Sequence changes in a minibinder against an ABM domain-containing protein

The binder covers a mostly helical surface of an ABM domain-containing protein from an Alphaproteobacteria bacterium, where methionines and other nonpolar side chains lie among polar and charged ones. All structures and binding effects described here are computed, and however reasonable they look, none has been measured.

Target sequence: MYQVTITNTFPSDSDCDMFIMVLQQQWPNFINRLPEARMDIFRSEKDQNVMQASWTFQSKEQAAEMQAIADHIILPYRKKLMPKVVRFEGEFVATVSESEN

Starting binder, 84 residues: QQHTNFSVEQYRPIAAKLIRFIFDEIADTDDDDAEDIIAAIRAFLDANADDDDDDDDEDDQALAYLRKLVAFLIKQLHKLLKKK

Here is the predicted structure of the unmutated complex.
């Protein structure tokens, strides 16, 4: 299991709104190429011009495939909206949850 | 702030920005599909020009229209961007 988290800071709240709408419209047509992958969209509670796309993948290879798709369907919108981007990616290590006794 | 629905005041400026992005892409490229995309936008706008003859809740009508318009404009812009 592999995670990619992409945090975008947009010049305005409206630009952030538009980017979220673009993600919701574009990805349903392509996400079936990424078996069992999941994208969750979060908005910053503090700053309405900040959002995060949090991806969970089965593998690092699937994350690379997502990026190749995003380069075609999302990157052109990044060029027009000009967000500041912070990216994290990594392998799953552990889950911490309630004790089951 | 609503995270499941966007308001009319959020959709309206986004629709305007999408229209500008579409025409900027058309101007930057010799795209044979440009005339088809312009015609599709005009047809969409003409088909919805008489939607405000109902005197019910205007905000619900405007929201439904703008949601359809934004989805349609994203689809048209995607066609232009896909050819690059």
């Amino acid at each position: 299991m592999y995670q990619v988290t992409i945090t975008n800071t947009f010049p305005s709240d409206s630009d952030c709104d538009m980017f979220i709408m673009v993600l919701q419209q574009q990805w349903p047509n392509f996400i079936n190429r990424l078996p069992e992958a999941r994208m969750d969209i979060f908005r910053s509670e503090k700053d309405q011009n900040v959002m995060q796309a949090s991806w969970t993948f089965q593998s690092k290879e699937q994350a690379a495939e997502m990026q190749a798709i995003a380069d075609h369907i999302i990157l052109p919108y990044r060029k027009k909206l000009m967000p500041k981007v912070v990216r994290f990616e990594g392998e799953f290590v552990a889950t911490v949850s309630e004790s089951e006794n | 702030q609503q995270h499941t629905n966007f308001s009319v005041e959020q959709y309206r400026p986004i629709a305007a920005k999408l229209i500008r992005f579409i025409f900027d892409e058309i101007a930057d490229t010799d795209d044979d599909d440009a005339e088809d995309i312009i015609a599709a936008i005009r047809a969409f706008l003409d088909a919805n020009a008489d939607d405000d003859d109902d005197d019910d809740d205007e905000d619900d009508q405007a929201l439904a229209y703008l949601r359809k318009l934004v989805a349609f404009l994203i689809k048209q812009l995607h066609k232009l961007l896909k050819k690059k």

At the start, the binder's first helix and preceding loop lie mainly over target D15 to M21 and reach target K80 and L81. Its third helix meets target V22, Q25, Q26, I73, P76 and Y77. Every mutation is in the binder, and each step is made on, and compared with, the best design so far.

Step 1 combines F21I and I74V. Binder F21 rests on target M18, K80 and L81, and binder I74 on target V22 and Q25. The pair is computed to be strongly unfavorable, and no reliable complex emerges. Both side chains shrink, which may leave too little nonpolar contact.

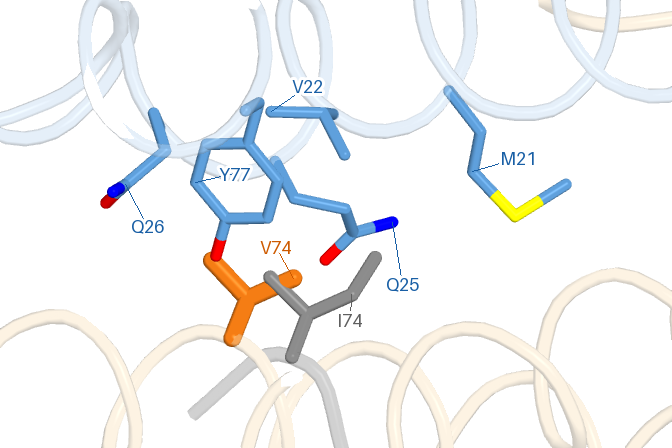
I74V near target V22, Q25 and Y77, with the old side chain gray, the new one orange and target residues blue. Only one of the repeated predictions is pictured each time, with dashes for its possible hydrogen bonds; only those that persist from model to model count as bonds in the text.

Step 2 makes E25Y and H78Q. Binder E25 forms a salt bridge with target K80, while binder H78 hydrogen-bonds to target Q26 and touches I73. The variant ranks far worse, with its placement uncertain. Tyrosine cannot supply the charge pair, a possible cause that cannot be separated from H78Q.

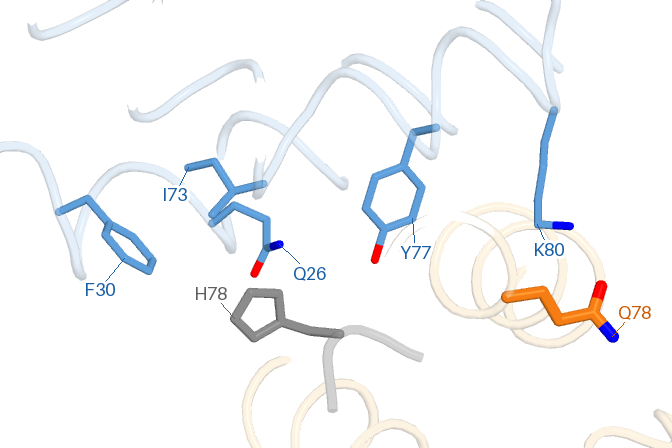
H78Q near target Q26, I73 and Y77.

Step 3 introduces L18A, V70I and H78N. Binder L18 lies against target M18, V70 grazes target M21 and Q25, and H78 bonds to target Q26. The result is a far better predicted binder, and all three mutations are carried forward. A18 almost leaves target M18, I70 settles onto target M21, and N78 hydrogen-bonds to both target Q26 and Y77. Binder K17 also gains packing against target S14 and D15. Fuller methionine coverage and the added hydrogen bond are plausible contributors, though neither is isolated.

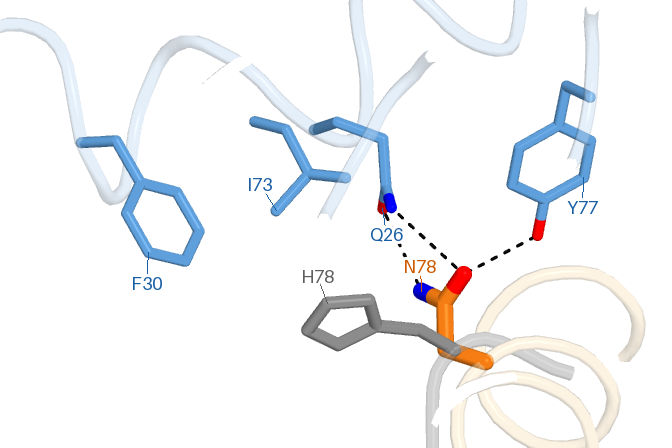
H78N near target Q26 and Y77.

In step 4, I14L, I70E and I74E replace isoleucines that contact target D17 and M18, M21, and V22 and Q25, respectively. The predicted effect is strongly negative, and the binder has no dependable position. Burying two carboxylates against largely nonpolar surface is probably costly.

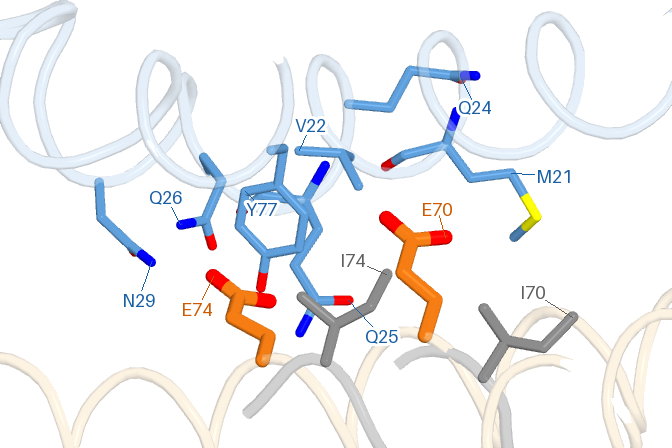
I70E and I74E near target M21, V22 and Q25.

Step 5 pairs A18K, at a position just brushing target M18, with L77I, whose leucine leans on target Y77. This ranks much worse and gives no trustworthy structure. Lysine may crowd the methionine, or the branching of isoleucine may fit the tyrosine poorly.

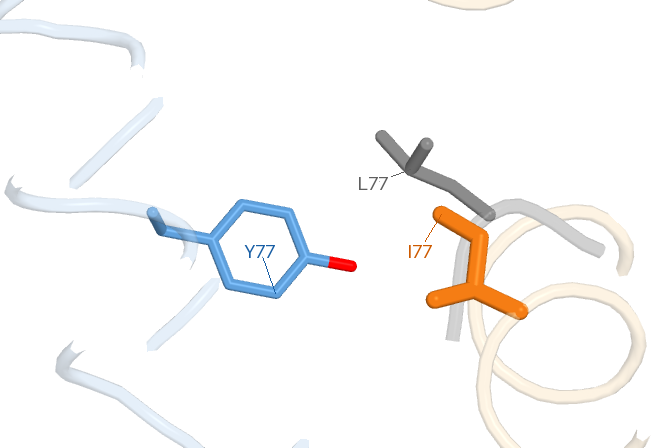
L77I beside target Y77.

Step 6 makes H3L and L81F. Binder H3, in the loop, has no lasting target contact, and binder L81 sits on target P76 and Y77. The pair is predicted to be helpful and is kept. L3 now meets target Q24, and F81 adds target K80 to the leucine's partners, although binder I74 loses target V22. Both mutations plausibly extend nonpolar coverage at the edges of the site.

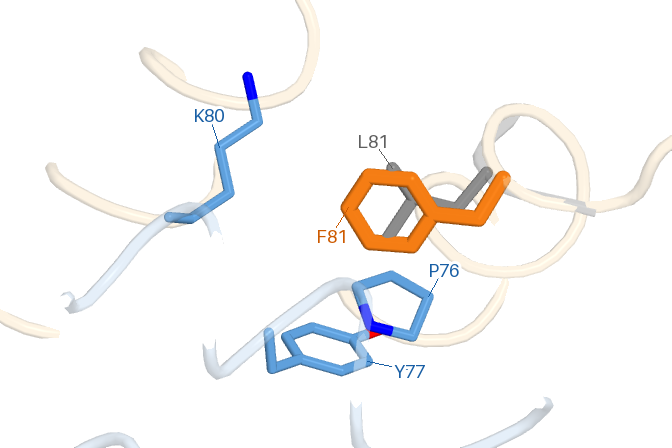
L81F near target P76, Y77 and K80.

Step 7 combines Q1S, at a terminus with no stable target contact, with F21I, at the ring spanning target M18, K80 and L81. The ranking is essentially unchanged, and neither is retained. S1 stays free, I21 keeps target M18 and K80 but not L81, and binder I74 regains target V22. Isoleucine is thus tolerated here, suggesting that step 1 suffered from I74V or from its earlier background.

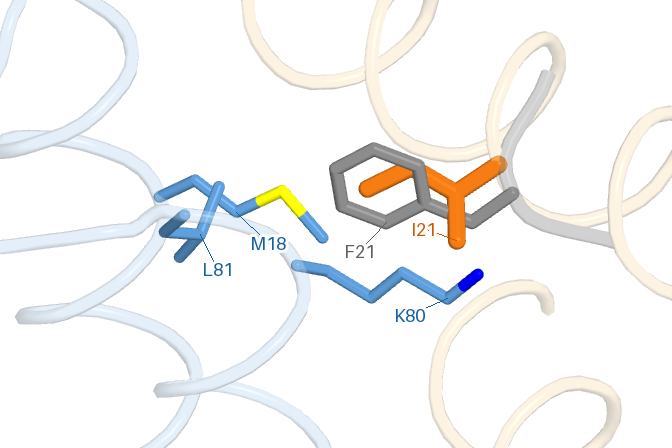
F21I near target M18, K80 and L81.

Step 8 makes F6D, P13H and D24N. Binder F6 covers target D17 and M21, whereas P13 and D24 only skim target S14 and K80, respectively. The set is computed to be very unfavorable. The binder shifts and D6 holds no consistent contact, while H13 and N24 remain marginal. Replacing a ring with a negative charge near target D17 is the likeliest cause.

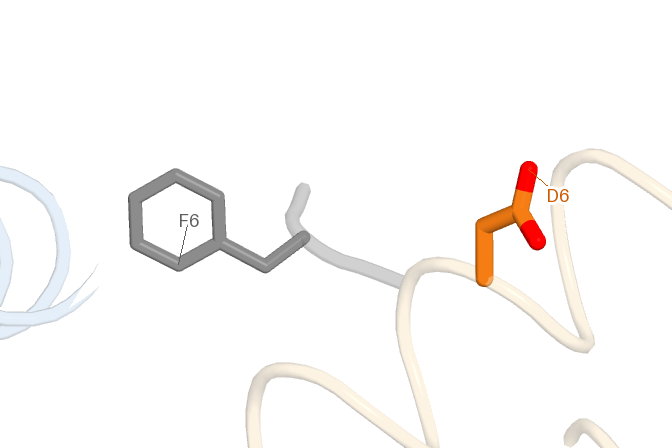
F6D, with no target residue near enough to be drawn.

Step 9 brings F6H and P13E at two of those positions, plus K17E, whose lysine touches target S14 and M18 and forms a salt bridge with D15. This is a much poorer predicted binder, with no credible placement. E17 would face a like charge, and histidine may cover target M21 less well than phenylalanine.

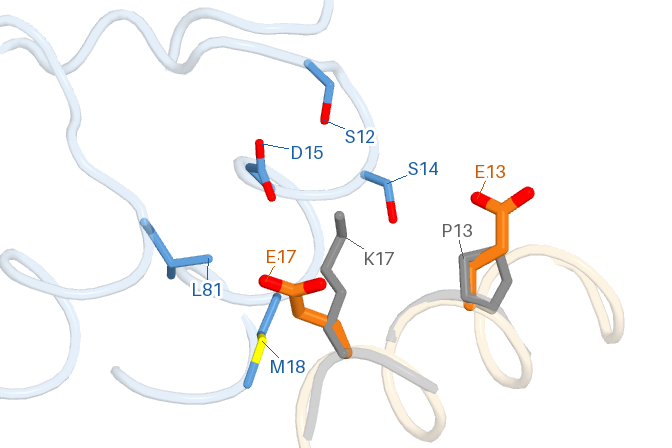
K17E and P13E near target S14, D15 and M18.

In step 10, E25Q alters the charged partner of target K80, and L77H the leucine against target Y77. The predicted effect is again strongly negative, and the complex is unresolved. Losing the salt bridge and making a nonpolar contact more polar could each contribute.

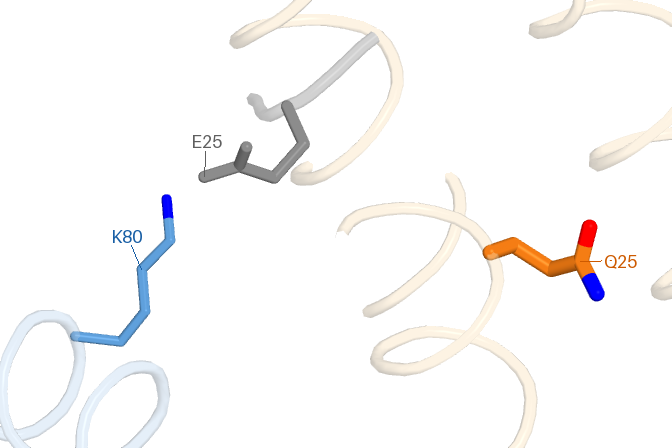
E25Q beside target K80.

Step 11 makes D24A, N78F and F81W. Binder D24 hardly reaches target K80, N78 bonds to target Q26 and Y77, and F81 lies across target P76, Y77 and K80. The variant ranks far worse and cannot be placed reliably. Phenylalanine cannot make the asparagine's hydrogen bonds, and two enlarged side chains may crowd target Y77.

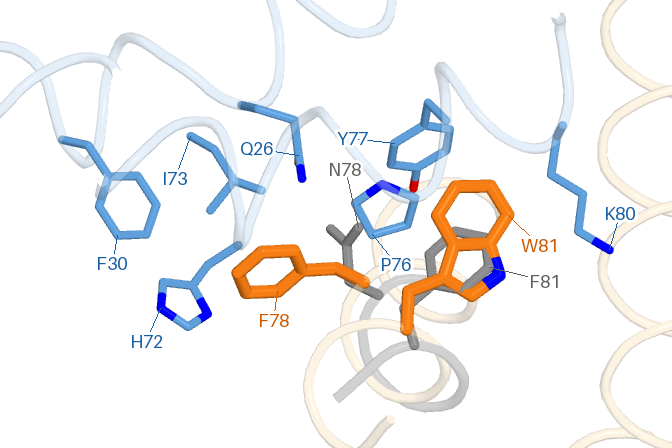
N78F and F81W near target Q26, P76, Y77 and K80.

Step 12 combines F21S, at the ring over target M18, K80 and L81, with I70R, at the isoleucine on target M21. These are predicted to be very harmful, leaving the binding mode uncertain. A small hydroxyl group and a charged side chain probably make poor covers for the two methionines.

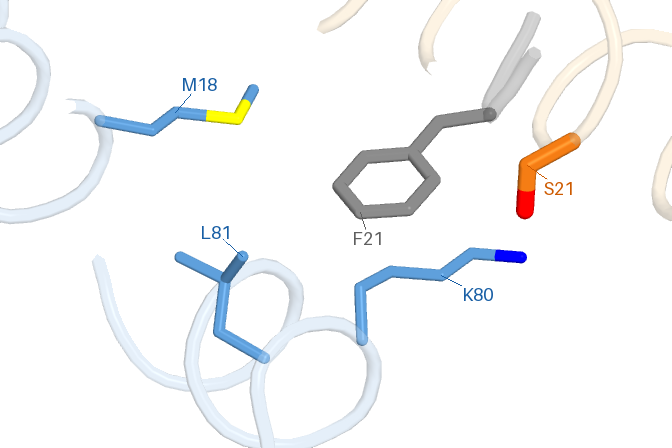
F21S near target M18, K80 and L81.

Step 13 makes Y11N and K75R, where binder Y11 rests on target M21 and K75 only brushes target Q25. The pair is predicted to be harmless but brings no gain and is not kept. N11 nearly loses the methionine, R75 stays peripheral, and binder I74 recovers target V22. The tyrosine seems dispensable, perhaps because other residues also cover target M21.

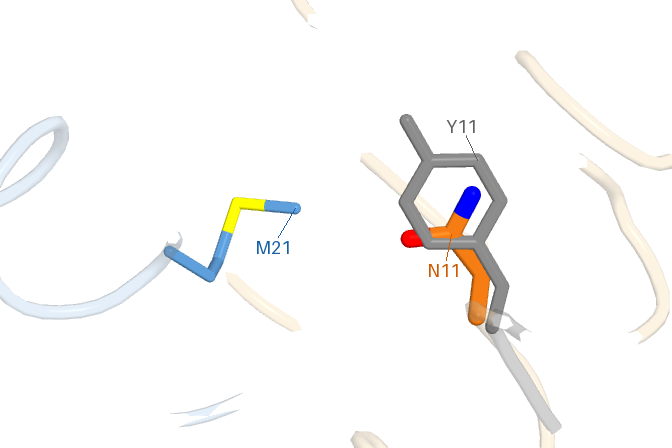
Y11N beside target M21.

Step 14 pairs Q1I, at the free terminus, with I14N, whose isoleucine contacts target D17, M18 and M21. A far poorer predicted binder results, without a dependable structure. A polar amide between the methionines is the more likely cause.

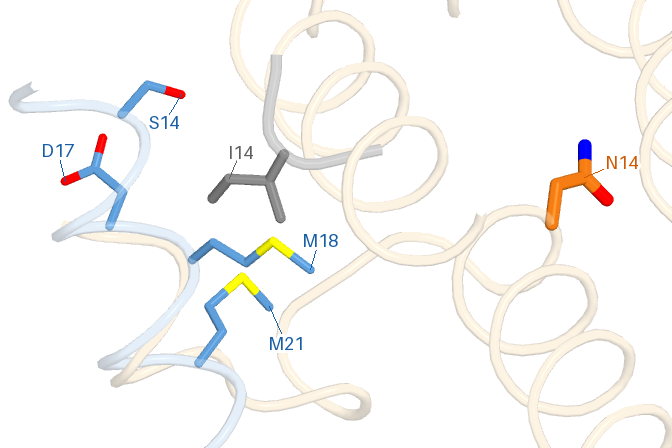
I14N near target D17, M18 and M21.

Step 15 introduces Q10R, I74W and N78I. Binder Q10 grazes target D17, I74 touches target Q25 and has a backbone hydrogen bond with Y77, and N78 bonds to target Q26 and Y77. The combination is computed to be highly unfavorable, and its position is unclear. Tryptophan may be too bulky, and isoleucine forfeits the side-chain hydrogen bonds at 78.

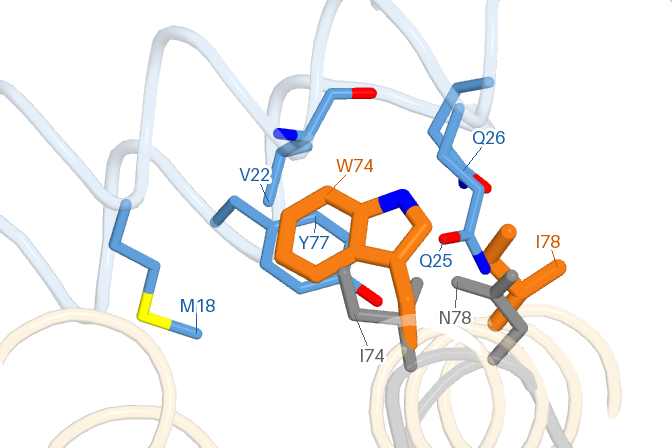
I74W and N78I near target V22, Q25, Q26 and Y77.

Step 16 makes Q10H, at the slight contact with target D17, and F21L, over target M18, K80 and L81. It ranks much worse. H10 remains marginal, L21 keeps target M18 and K80, and binder I74 gains target M21 and V22. The tolerated I21 also lost target L81, so the contacts do not explain this drop.

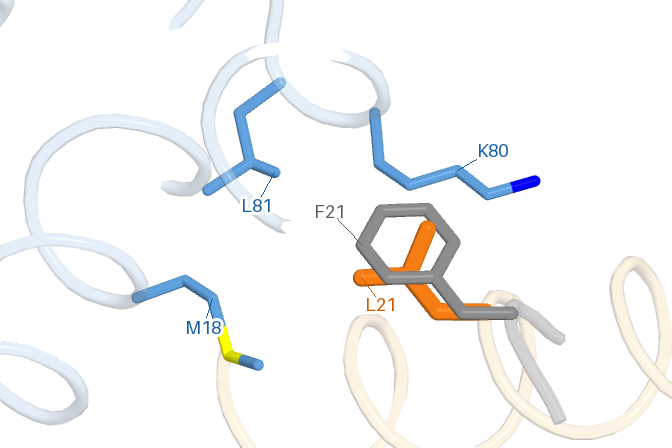
F21L near target M18, K80 and L81.

Step 17 combines I14N, F21S and I70F, replacing residues that together cover target M18 and M21. The predicted effect is strongly negative, with no reliable arrangement. Both polar substitutions appeared in earlier unfavorable steps, so little can be inferred about F70.

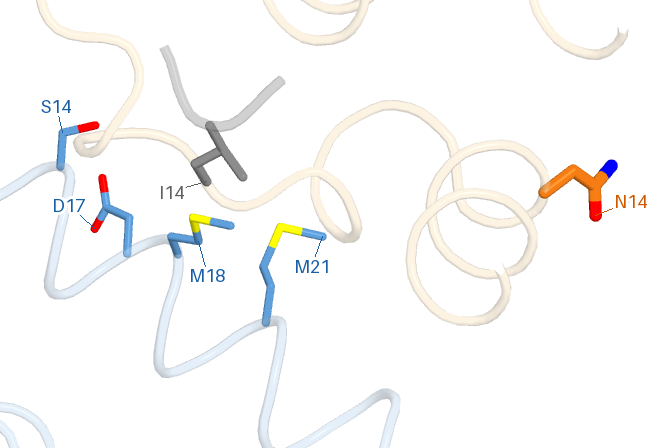
I14N near target S14, D17, M18 and M21.

Step 18 makes T4V and I14V. Binder T4 hydrogen-bonds to target Q24, including through the backbone, and I14 contacts target D17, M18 and M21. The variant is a better predicted binder, and both mutations are kept. V4 loses those bonds, V14 retains all three partners, and binder Q10 and I74 gain packing on target D17 and V22, respectively. A smaller nonpolar residue at 14 may let the helices seat more closely, although T4V could also contribute.

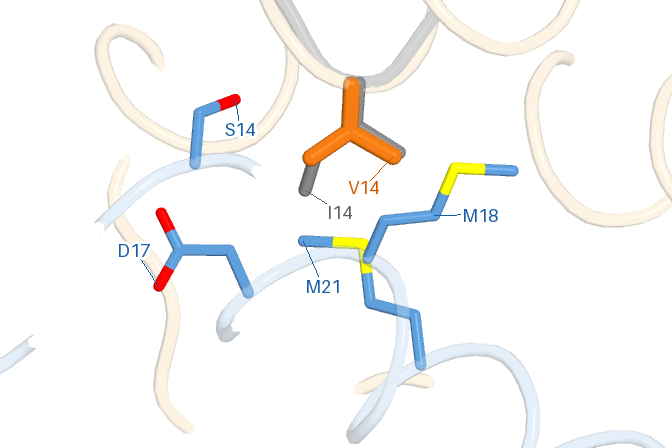
I14V near target D17, M18 and M21.

The best design overall carries H3L, T4V, I14V, L18A, V70I, H78N and L81F. It ranks far better than the start, and its interface is predicted with confidence.

Final binder: QQLVNFSVEQYRPVAAKAIRFIFDEIADTDDDDAEDIIAAIRAFLDANADDDDDDDDEDDQALAYLRKLIAFLIKQLNKLFKKK

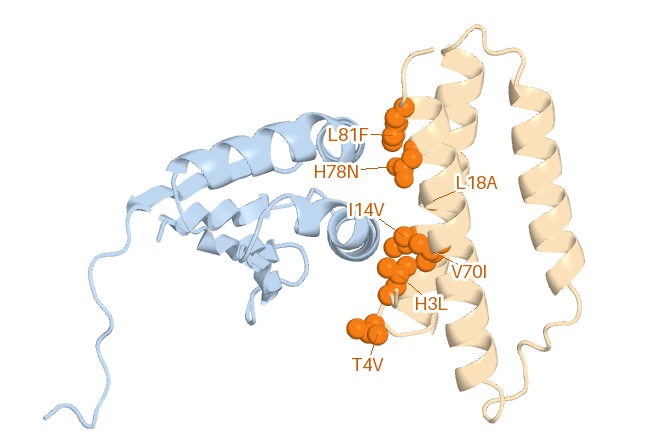
The final complex, with the target pale blue, the binder pale orange and side chains that differ from the start as orange spheres.

The predictions favor nonpolar coverage of target M18 and M21, supplied by binder L3, F6, V14, F21 and I70. Position 14 suits a compact branched side chain, position 21 accepts phenylalanine or isoleucine, and Y11 appears replaceable. On the third helix, they favor I74 against target V22 and Q25, L77 and F81 around target Y77, and a small amide at 78 bonding to target Q26 and Y77. Binder K17 and E25 supply complementary charges for target D15 and K80.

Because mutations were made in groups, individual assignments remain inferences. The predictions argue against polar or charged residues at binder positions 6, 14, 21, 70, 74 and 77, large nonpolar replacements at 74 and 78, and the loss of either salt bridge.